# Variants of a minibinder against a Gcp-like domain-containing protein

The target is a Gcp-like domain-containing protein from Synergistaceae. Its site is a largely helical surface, with a hydrophobic center bordered by charged residues and loops.

Target sequence: MITLAVECSGRWTNVGLASGGRILSERNEKLGRKQSEELPILVDEVLAEACLKLSDVDLIAVGTGPGYYTGIRAGTAYGAALAEALGLKVAPLSSLKAFIWDIKDEYRSVAPVFKARRGYCYAAVYAGGEELAAPSFLSEAGLVVMLKDYPDAVVVTPDIGHLAALRESGREIVERESASGGAAALLGEACASSAEEPRKISGNYLRAPDIGPIE

Starting 93-residue minibinder: SAEEIVTELAEAKGEEVAEKYLERKGPENYLQAKIIRRAFALLLEMLIKENPIVVTDDDDIDVDDNDVIFDHEESDYRLIITNDGVFLRRRKR

Predicted complex (target, then binder):
Amino acid sequence: MITLAVECSGRWTNVGLASGGRILSERNEKLGRKQSEELPILVDEVLAEACLKLSDVDLIAVGTGPGYYTGIRAGTAYGAALAEALGLKVAPLSSLKAFIWDIKDEYRSVAPVFKARRGYCYAAVYAGGEELAAPSFLSEAGLVVMLKDYPDAVVVTPDIGHLAALRESGREIVERESASGGAAALLGEACASSAEEPRKISGNYLRAPDIGPIE
Amino acid sequence: SAEEIVTELAEAKGEEVAEKYLERKGPENYLQAKIIRRAFALLLEMLIKENPIVVTDDDDIDVDDNDVIFDHEESDYRLIITNDGVFLRRRKR
């Protein structure tokens, strides 16, 4: 089973291929305003590196957030269009879970943390793939309090500069600037049973329960 | 209406991106070009459904180039999509 993942919730565009519990190829690029133009090129590149064609893909996986609103929409729109054209289903991914999926077993537990609006963040807690705390929207102070219930959790974040209260708490923090497209594809493979029809993604699911845009 | 203008600009951008893709990759790559066009149609549907469109004459909506996801100009309007919102800028007369 070949899974192609598109994860666009952060400032990076992440694309990956996975099969049989292994990453085949990935591209992780900071594309800025070129994201919509370059995303199809990244997909072509990951396929070419793996010596595969679009027709070889069996599952599309798409990061649905939380994170950067327009990136999530661009990535989910493209992922839905891919799936529709190929006659495939789409596995929707928590972008917090995808962010740590490749390193989840290096620690007893892991807390991915993304910056949200000023003074706020998105966070979850995972242990070996198990969700110990569901994705939630928290103040920075609230995050420090919540993490007291998870003393072993290592924070993984692309946004360490925006998390002063957490940095001052003494919590172990691993900084990662980008998700891994390959990790997103591995998570998509693991979530294949949750795959849905592309029209459900484009019409309904794109307002993921993790807090859309804060406006 | 602003929604109709946004629709036209987004469709034009989708065609532009698909045509540029074919110029880079060759015309035999029509499947991805079709996917690109469809992706912009879906993106448009989401944006109209989920966001107020901010109509402005103000050029002060300059953002970091890294925050601009979509930028397309046609006729008297420019459609700009950033992580902060959907902006329809009317050109100064």
């Amino acid at each position: 089973m070949i899974t192609l993942a598109v994860e666009c919730s952060g400032r990076w565009t992440n694309v990956g291929l996975a099969s049989g519990g292994r990453i085949l190829s990935e591209r992780n690029e900071k594309l800025g305003r070129k994201q919509s133009e370059e995303l199809p090129i990244l997909v072509d590149e990951v396929l070419a590196e793996a010596c595969l064609k679009l027709s070889d893909v069996d599952l599309i996986a798409v990061g649905t957030g939380p994170g950067y609103y327009t990136g999530i929409r661009a990535g989910t729109a493209y992922g839905a269009a891919l799936a529709e054209a190929l006659g495939l289903k789409v596995a929707p991914l928590s972008s917090l879970k995808a962010f740590i999926w490749d390193i989840k077993d290096e620690y007893r537990s892991v807390a991915p943390v993304f910056k949200a609006r000023r003074g706020y963040c998105y966070a979850a807690v995972y242990a070996g793939g198990e969700e110990l705390a569901a994705p939630s929207f928290l103040s920075e102070a609230g995050l420090v309090v919540m993490l007291k219930d998870y003393p072993d959790a290592v924070v993984v974040t692309p946004d360490i500069g925006h998390l002063a209260a957490l940095r001052e708490s003494g919590r172990e923090i691993v900084e990662r600037e980008s998700a891994s497209g390959g990790a997103a594809a591995l998570l998509g493979e693991a979530c294949a049973s949750s795959a849905e029809e592309p029209r459900k993604i484009s019409g309904n699911y794109l307002r993921a329960p993790d807090i859309g845009p804060i406006e | 209406s602003a929604e109709e203008i946004v629709t036209e600009l987004a469709e034009a951008k989708g065609e532009e991106v698909a045509e540029k893709y074919l110029e880079r990759k060759g015309p035999e790559n029509y499947l991805q070009a079709k996917i690109i066009r469809r992706a912009f149609a879906l993106l448009l549907e989401m944006l109209i459904k989920e966001n107020p469109i901010v109509v402005t004459d103000d050029d002060d909506i300059d953002v970091d180039d890294n925050d601009v996801i979509f930028d397309h100009e046609e006729s008297d309007y420019r459609l700009i999509i950033t992580n902060d919102g959907v902006f329809l800028r009317r050109r100064k007369r």

Binder helix 2 lies across target P40 and the stretch from R73 to A85, while helix 1 meets target E37, I41 and D44. All structures and binding outcomes here are computed predictions, not measurements. Each design edits the working design, the best binder so far, and is compared with it. Residues belong to the binder unless marked as the target's.

## 1. N83T

With N83T, the binder is predicted to hold the target just as tightly. Loop residue N83 rests on target Y68 and hydrogen-bonds to target T70. Threonine only packs against T70, suggesting that the hydrogen bond is dispensable. The starting sequence remains the working design.

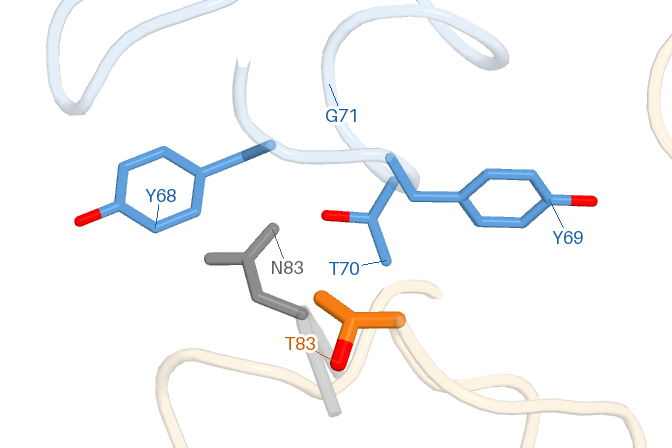
N83T, with the old side chain gray, the new one orange, and target Y68, Y69, T70 and G71 blue. Only one of the repeated predictions is pictured each time, with dashes for its possible hydrogen bonds; only those that persist from model to model count as bonds in the text.

## 2. L43F

Given L43F, the variant is expected to equal the working design and is not kept. In helix 2, leucine contacts target R73; the larger ring also reaches target A74, without evident benefit.

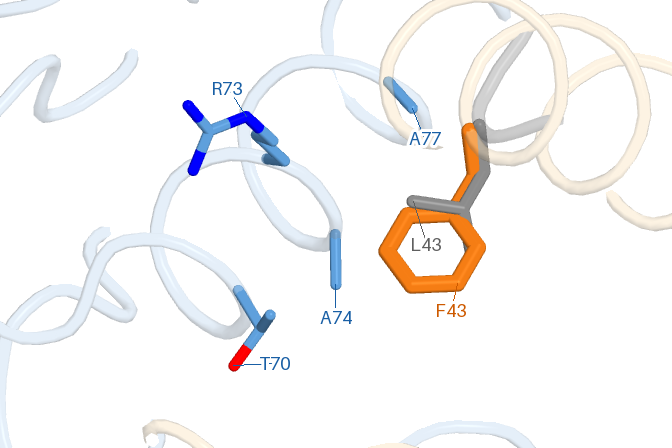
L43F beside target T70, R73, A74 and A77.

## 3. I36L

After I36L, the modeled complex is as stable as before, and the edit is dropped. Both isomers cover target P40 from helix 2, so side-chain branching seems unimportant here.

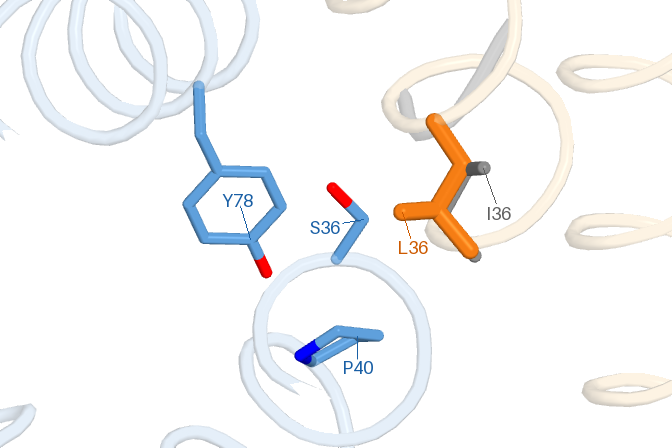
I36L beside target S36, P40 and Y78.

## 4. R38L

Once R38L is made, the predicted interaction is preserved. In helix 2, arginine lies against target A81 and forms a salt bridge with target E84. Leucine touches both, so packing may offset the lost charge pair. R38 stays.

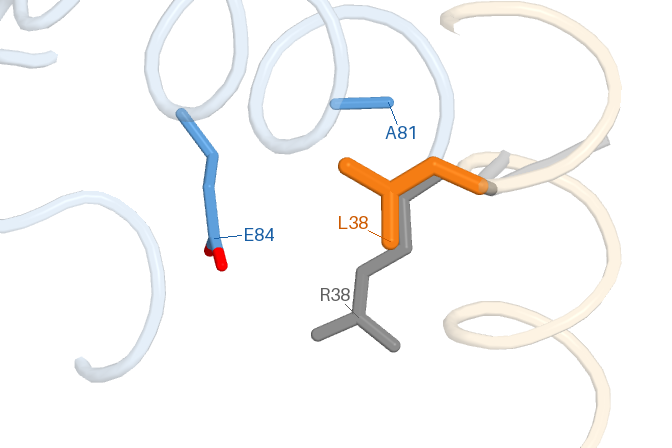
R38L beside target A81 and E84.

## 5. M46Q/N51T

With M46Q/N51T, predicted binding is about as tight, and neither edit is kept. M46 in helix 2 contacts target R73, A77 and L206, and loop residue N51 hydrogen-bonds to target Y69. Their replacements only graze the target, although a new contact between L47 and target R73 may compensate.

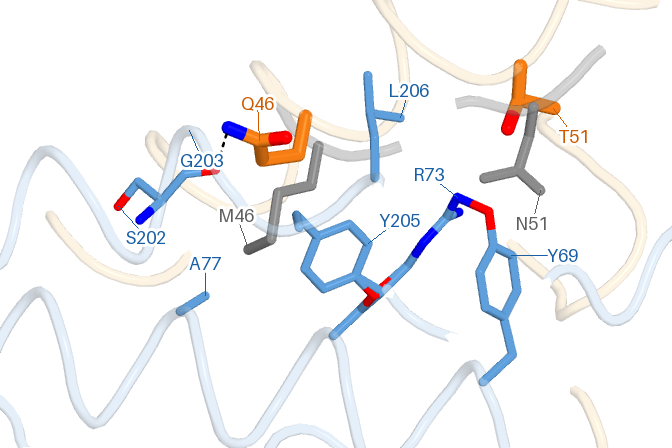
M46Q/N51T amid target Y69, R73, A77, S202, G203 and L206.

## 6. I36M/T82Y

Given I36M/T82Y, the variant is expected to match the working design, which stands. Methionine covers target P40 as isoleucine and leucine do, consistent with a tolerant hydrophobic contact. Position 82 in strand 3 hardly reaches target T70 with either side chain.

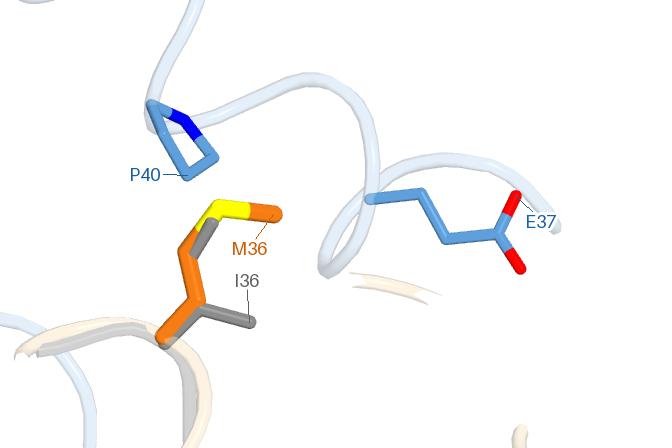
I36M beside target E37 and P40.

## 7. F40L/L43Y

Following F40L/L43Y, the modeled complex holds as before, and the pair is set aside. In helix 2, position 40 loses contact with target S36, while tyrosine at 43 keeps target R73 and adds A74. The binder shifts, and helix 1 loses its contacts with target E37; gains and losses may cancel.

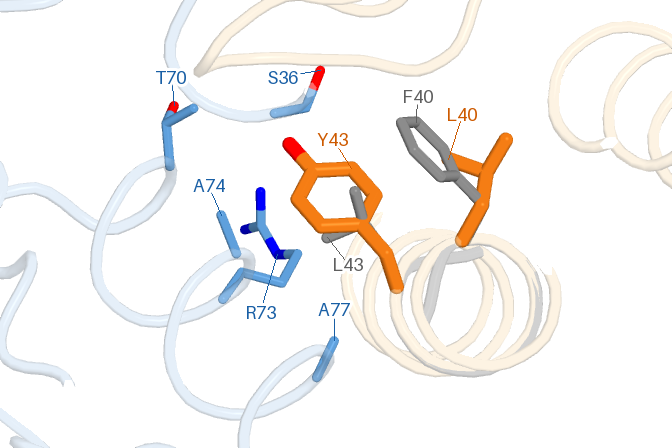
F40L/L43Y near target S36, R73 and A74.

## 8. K49E/N66D

Once K49E/N66D is made, computed binding is essentially unchanged. Position 49 in helix 2 has no stable target contact with either charge, and loop position 66 loses only a glancing contact with target G32. Neither new carboxylate finds a target partner, and neither is retained.

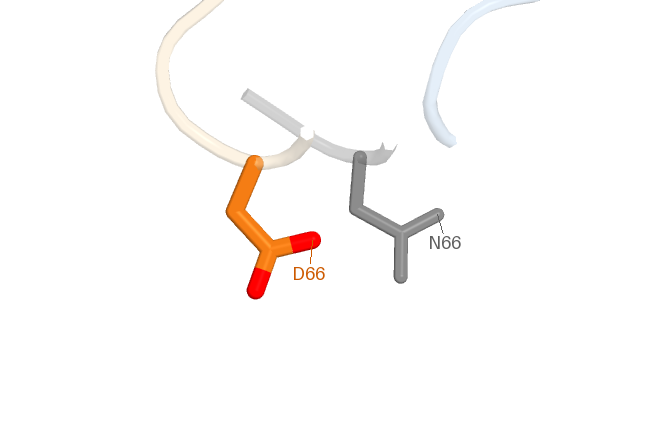
N66D, with the old binder superimposed on the new pose and no target residue near enough to draw.

## 9. K25V/I35K

With K25V/I35K, the binder is predicted to bind far less tightly, and the pair is rejected. Beforehand, loop residue K25 contacts target I41 and forms a salt bridge with target D44, while I35 in helix 2 sits among target Y78, A81, L82 and A85. The variant cannot be placed reliably on the target. Burying a lysine in that hydrophobic patch is plausibly costly, but valine also forfeits the salt bridge, and the two effects cannot be separated.

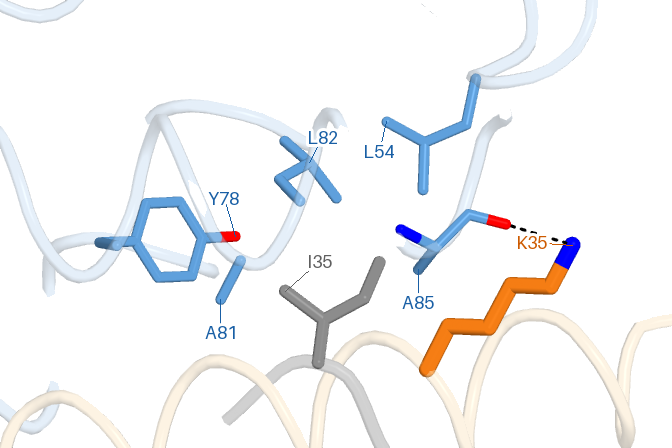
I35K amid target L54, Y78, A81, L82 and A85.

## 10. K20I/D65E

Given K20I/D65E, the variant is expected to bind on a par with the working design and is not adopted. Position 20 in helix 1 skims target E37 either way. The longer acid at loop position 65 gains a salt bridge with target R33, perhaps balanced by the loss of one between K13 and target E37.

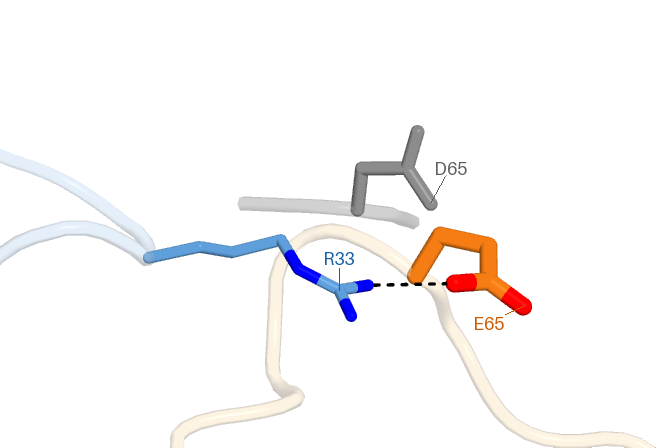
D65E beside target R33, with the old binder superimposed on the new pose.

## 11. L42M/I69L

After L42M/I69L, the complex keeps its predicted strength. Methionine in helix 2 retains target A80 and A81 but loses A77, and position 69 in strand 2 still meets target T70. Both conservative edits largely preserve the packing, and neither is carried forward.

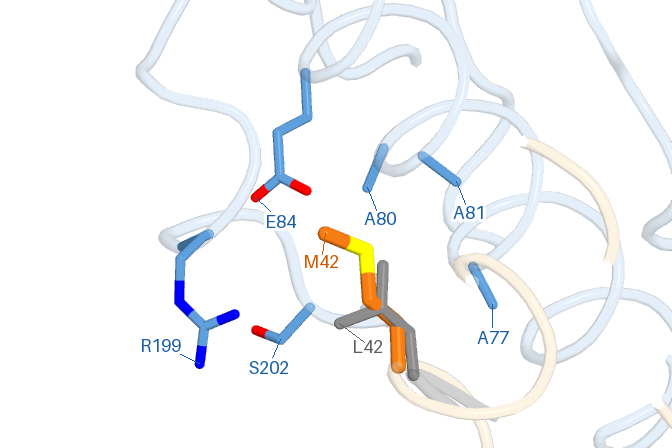
L42M near target A77, A80 and A81.

## 12. Y21H/R38I

Once Y21H/R38I is made, the modeled interaction is maintained, and the working design stands. Histidine in helix 1 reproduces tyrosine's hydrogen bond to target D44 and its packing against target P40 and I41. Isoleucine keeps target A81 but cannot pair with target E84, again suggesting that this salt bridge is replaceable.

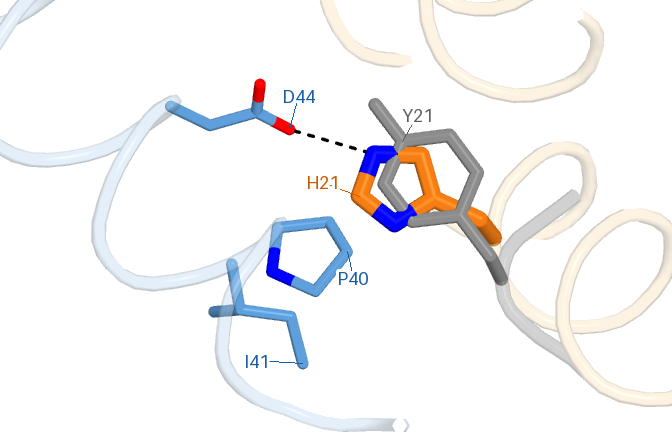
Y21H beside target P40, I41 and D44.

## 13. V68Q

With V68Q, the binder is predicted to bind far more tightly and becomes the working design. Valine in strand 2 lies against target R33, whereas glutamine only brushes target G32, R33 and S36. Nearby, D64 gains a salt bridge with target R11 and a backbone hydrogen bond to target R33, while target T70 loses its packing with I69 and a hydrogen bond from N83. The benefit therefore seems indirect: a polar, non-β-branched residue may let the adjacent acidic loop settle against the target's arginines.

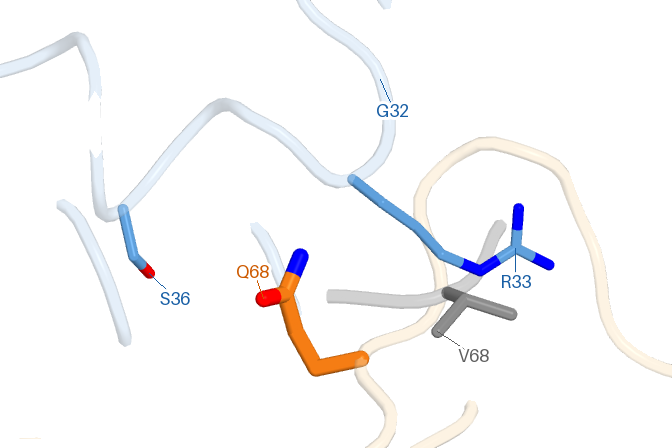
V68Q beside target G32, R33 and S36, with the old binder superimposed on the new pose.

## 14. L44A/R78I

Given L44A/R78I, the variant is expected to surpass the working design, and both edits are carried forward with V68Q. Neither position 44 in helix 2 nor 78 in strand 3 steadily contacts the target, before or after. Elsewhere, E28 engages target K53 and L54, while Y21 leaves target P40 and I41. An adjustment within the binder's fold is possible, but the contacts neither explain the gain nor assign it to one edit.

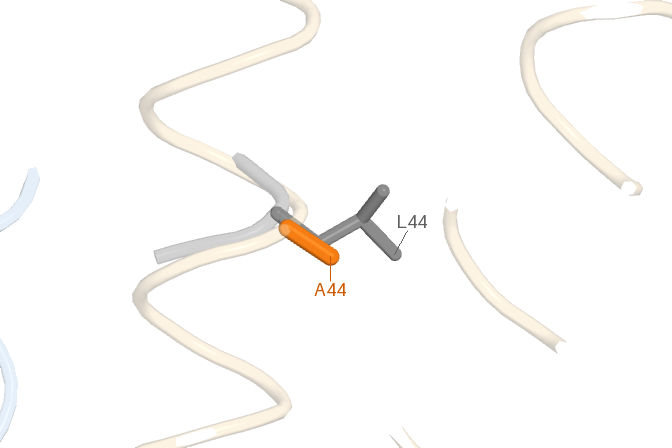
L44A, with no target residue near enough to draw.

## 15. F40M/D64N

Following F40M/D64N, the computed complex is about as strong, and neither edit is kept. Methionine takes over phenylalanine's contact with target S36. Asparagine loses the salt bridge to target R11 but preserves the backbone hydrogen bond to target R33, suggesting that the loop can do without this charge.

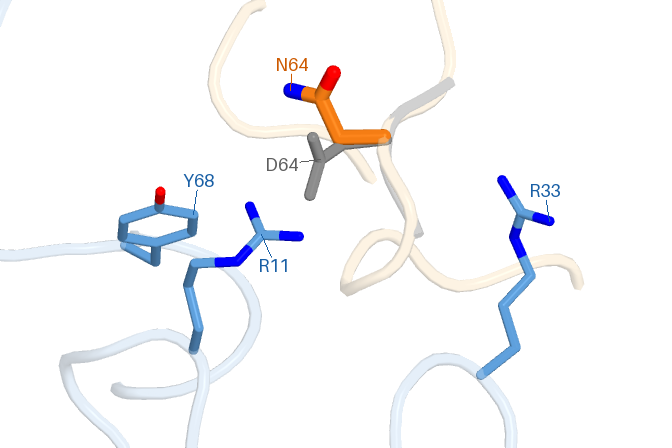
D64N near target R11, R33 and Y68.

## 16. E50L/D64E

Once E50L/D64E is made, predicted binding stays level, and the working design stands. Leucine in helix 2 gives up a hydrogen bond to target Y69 and a salt bridge with target R73, but lies against target R73 and R207, possibly using their aliphatic stems. Glutamate at 64 keeps both of aspartate's interactions.

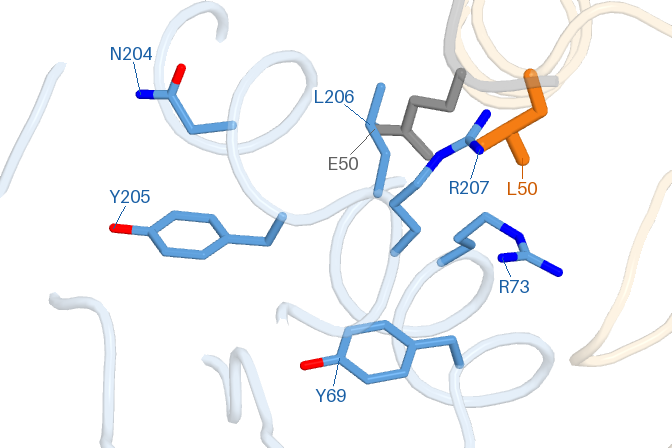
E50L amid target Y69, R73, Y205 and R207.

## 17. D65W

With D65W, the binder is predicted to bind equally well, and the edit is not retained. The main-chain hydrogen bond with target R33 persists, and the indole adds packing against target R11, G32 and Y68. E28 meanwhile loses target K53 and L54, which may offset the added surface.

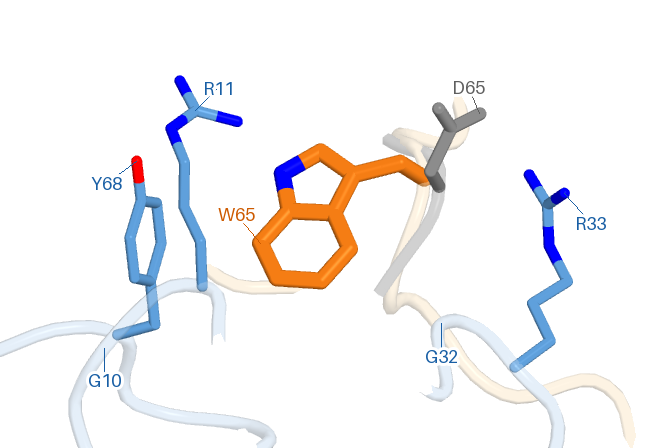
D65W amid target R11, G32, R33 and Y68.

## The final design and what the target favors

The best design is V68Q/L44A/R78I, predicted to bind far better than the start.

Final sequence: SAEEIVTELAEAKGEEVAEKYLERKGPENYLQAKIIRRAFALLAEMLIKENPIVVTDDDDIDVDDNDQIFDHEESDYILIITNDGVFLRRRKR

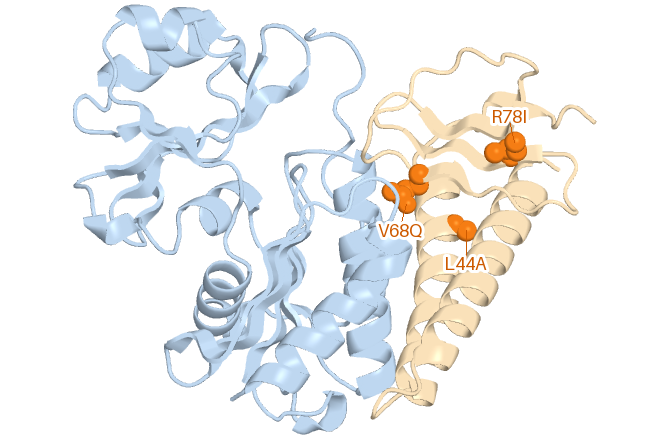
The final complex, with the target pale blue, the binder pale orange and side chains that differ from the start as orange spheres.

The predictions favor a helix that presents nonpolar side chains at 35, 39 and 42 to the patch around target Y78 and A81. Beside them, Q32 hydrogen-bonds to target P40, D44 and Y78, although neither it nor A39 is varied. Positions 36, 40, 42 and 43 accept other hydrophobic residues, and position 21 accepts either hydrogen-bonding ring tried.

At the edge of the site, the models favor glutamine over valine at 68, with loop residues 64 to 67 hydrogen-bonding to target R11 and R33, largely through backbone atoms. They also favor A44 and I78 together, away from the interface.

The combination to avoid is a charge at 35 with loss of the lysine at 25. Added aromatic bulk and individual peripheral salt bridges make little predicted difference in these designs.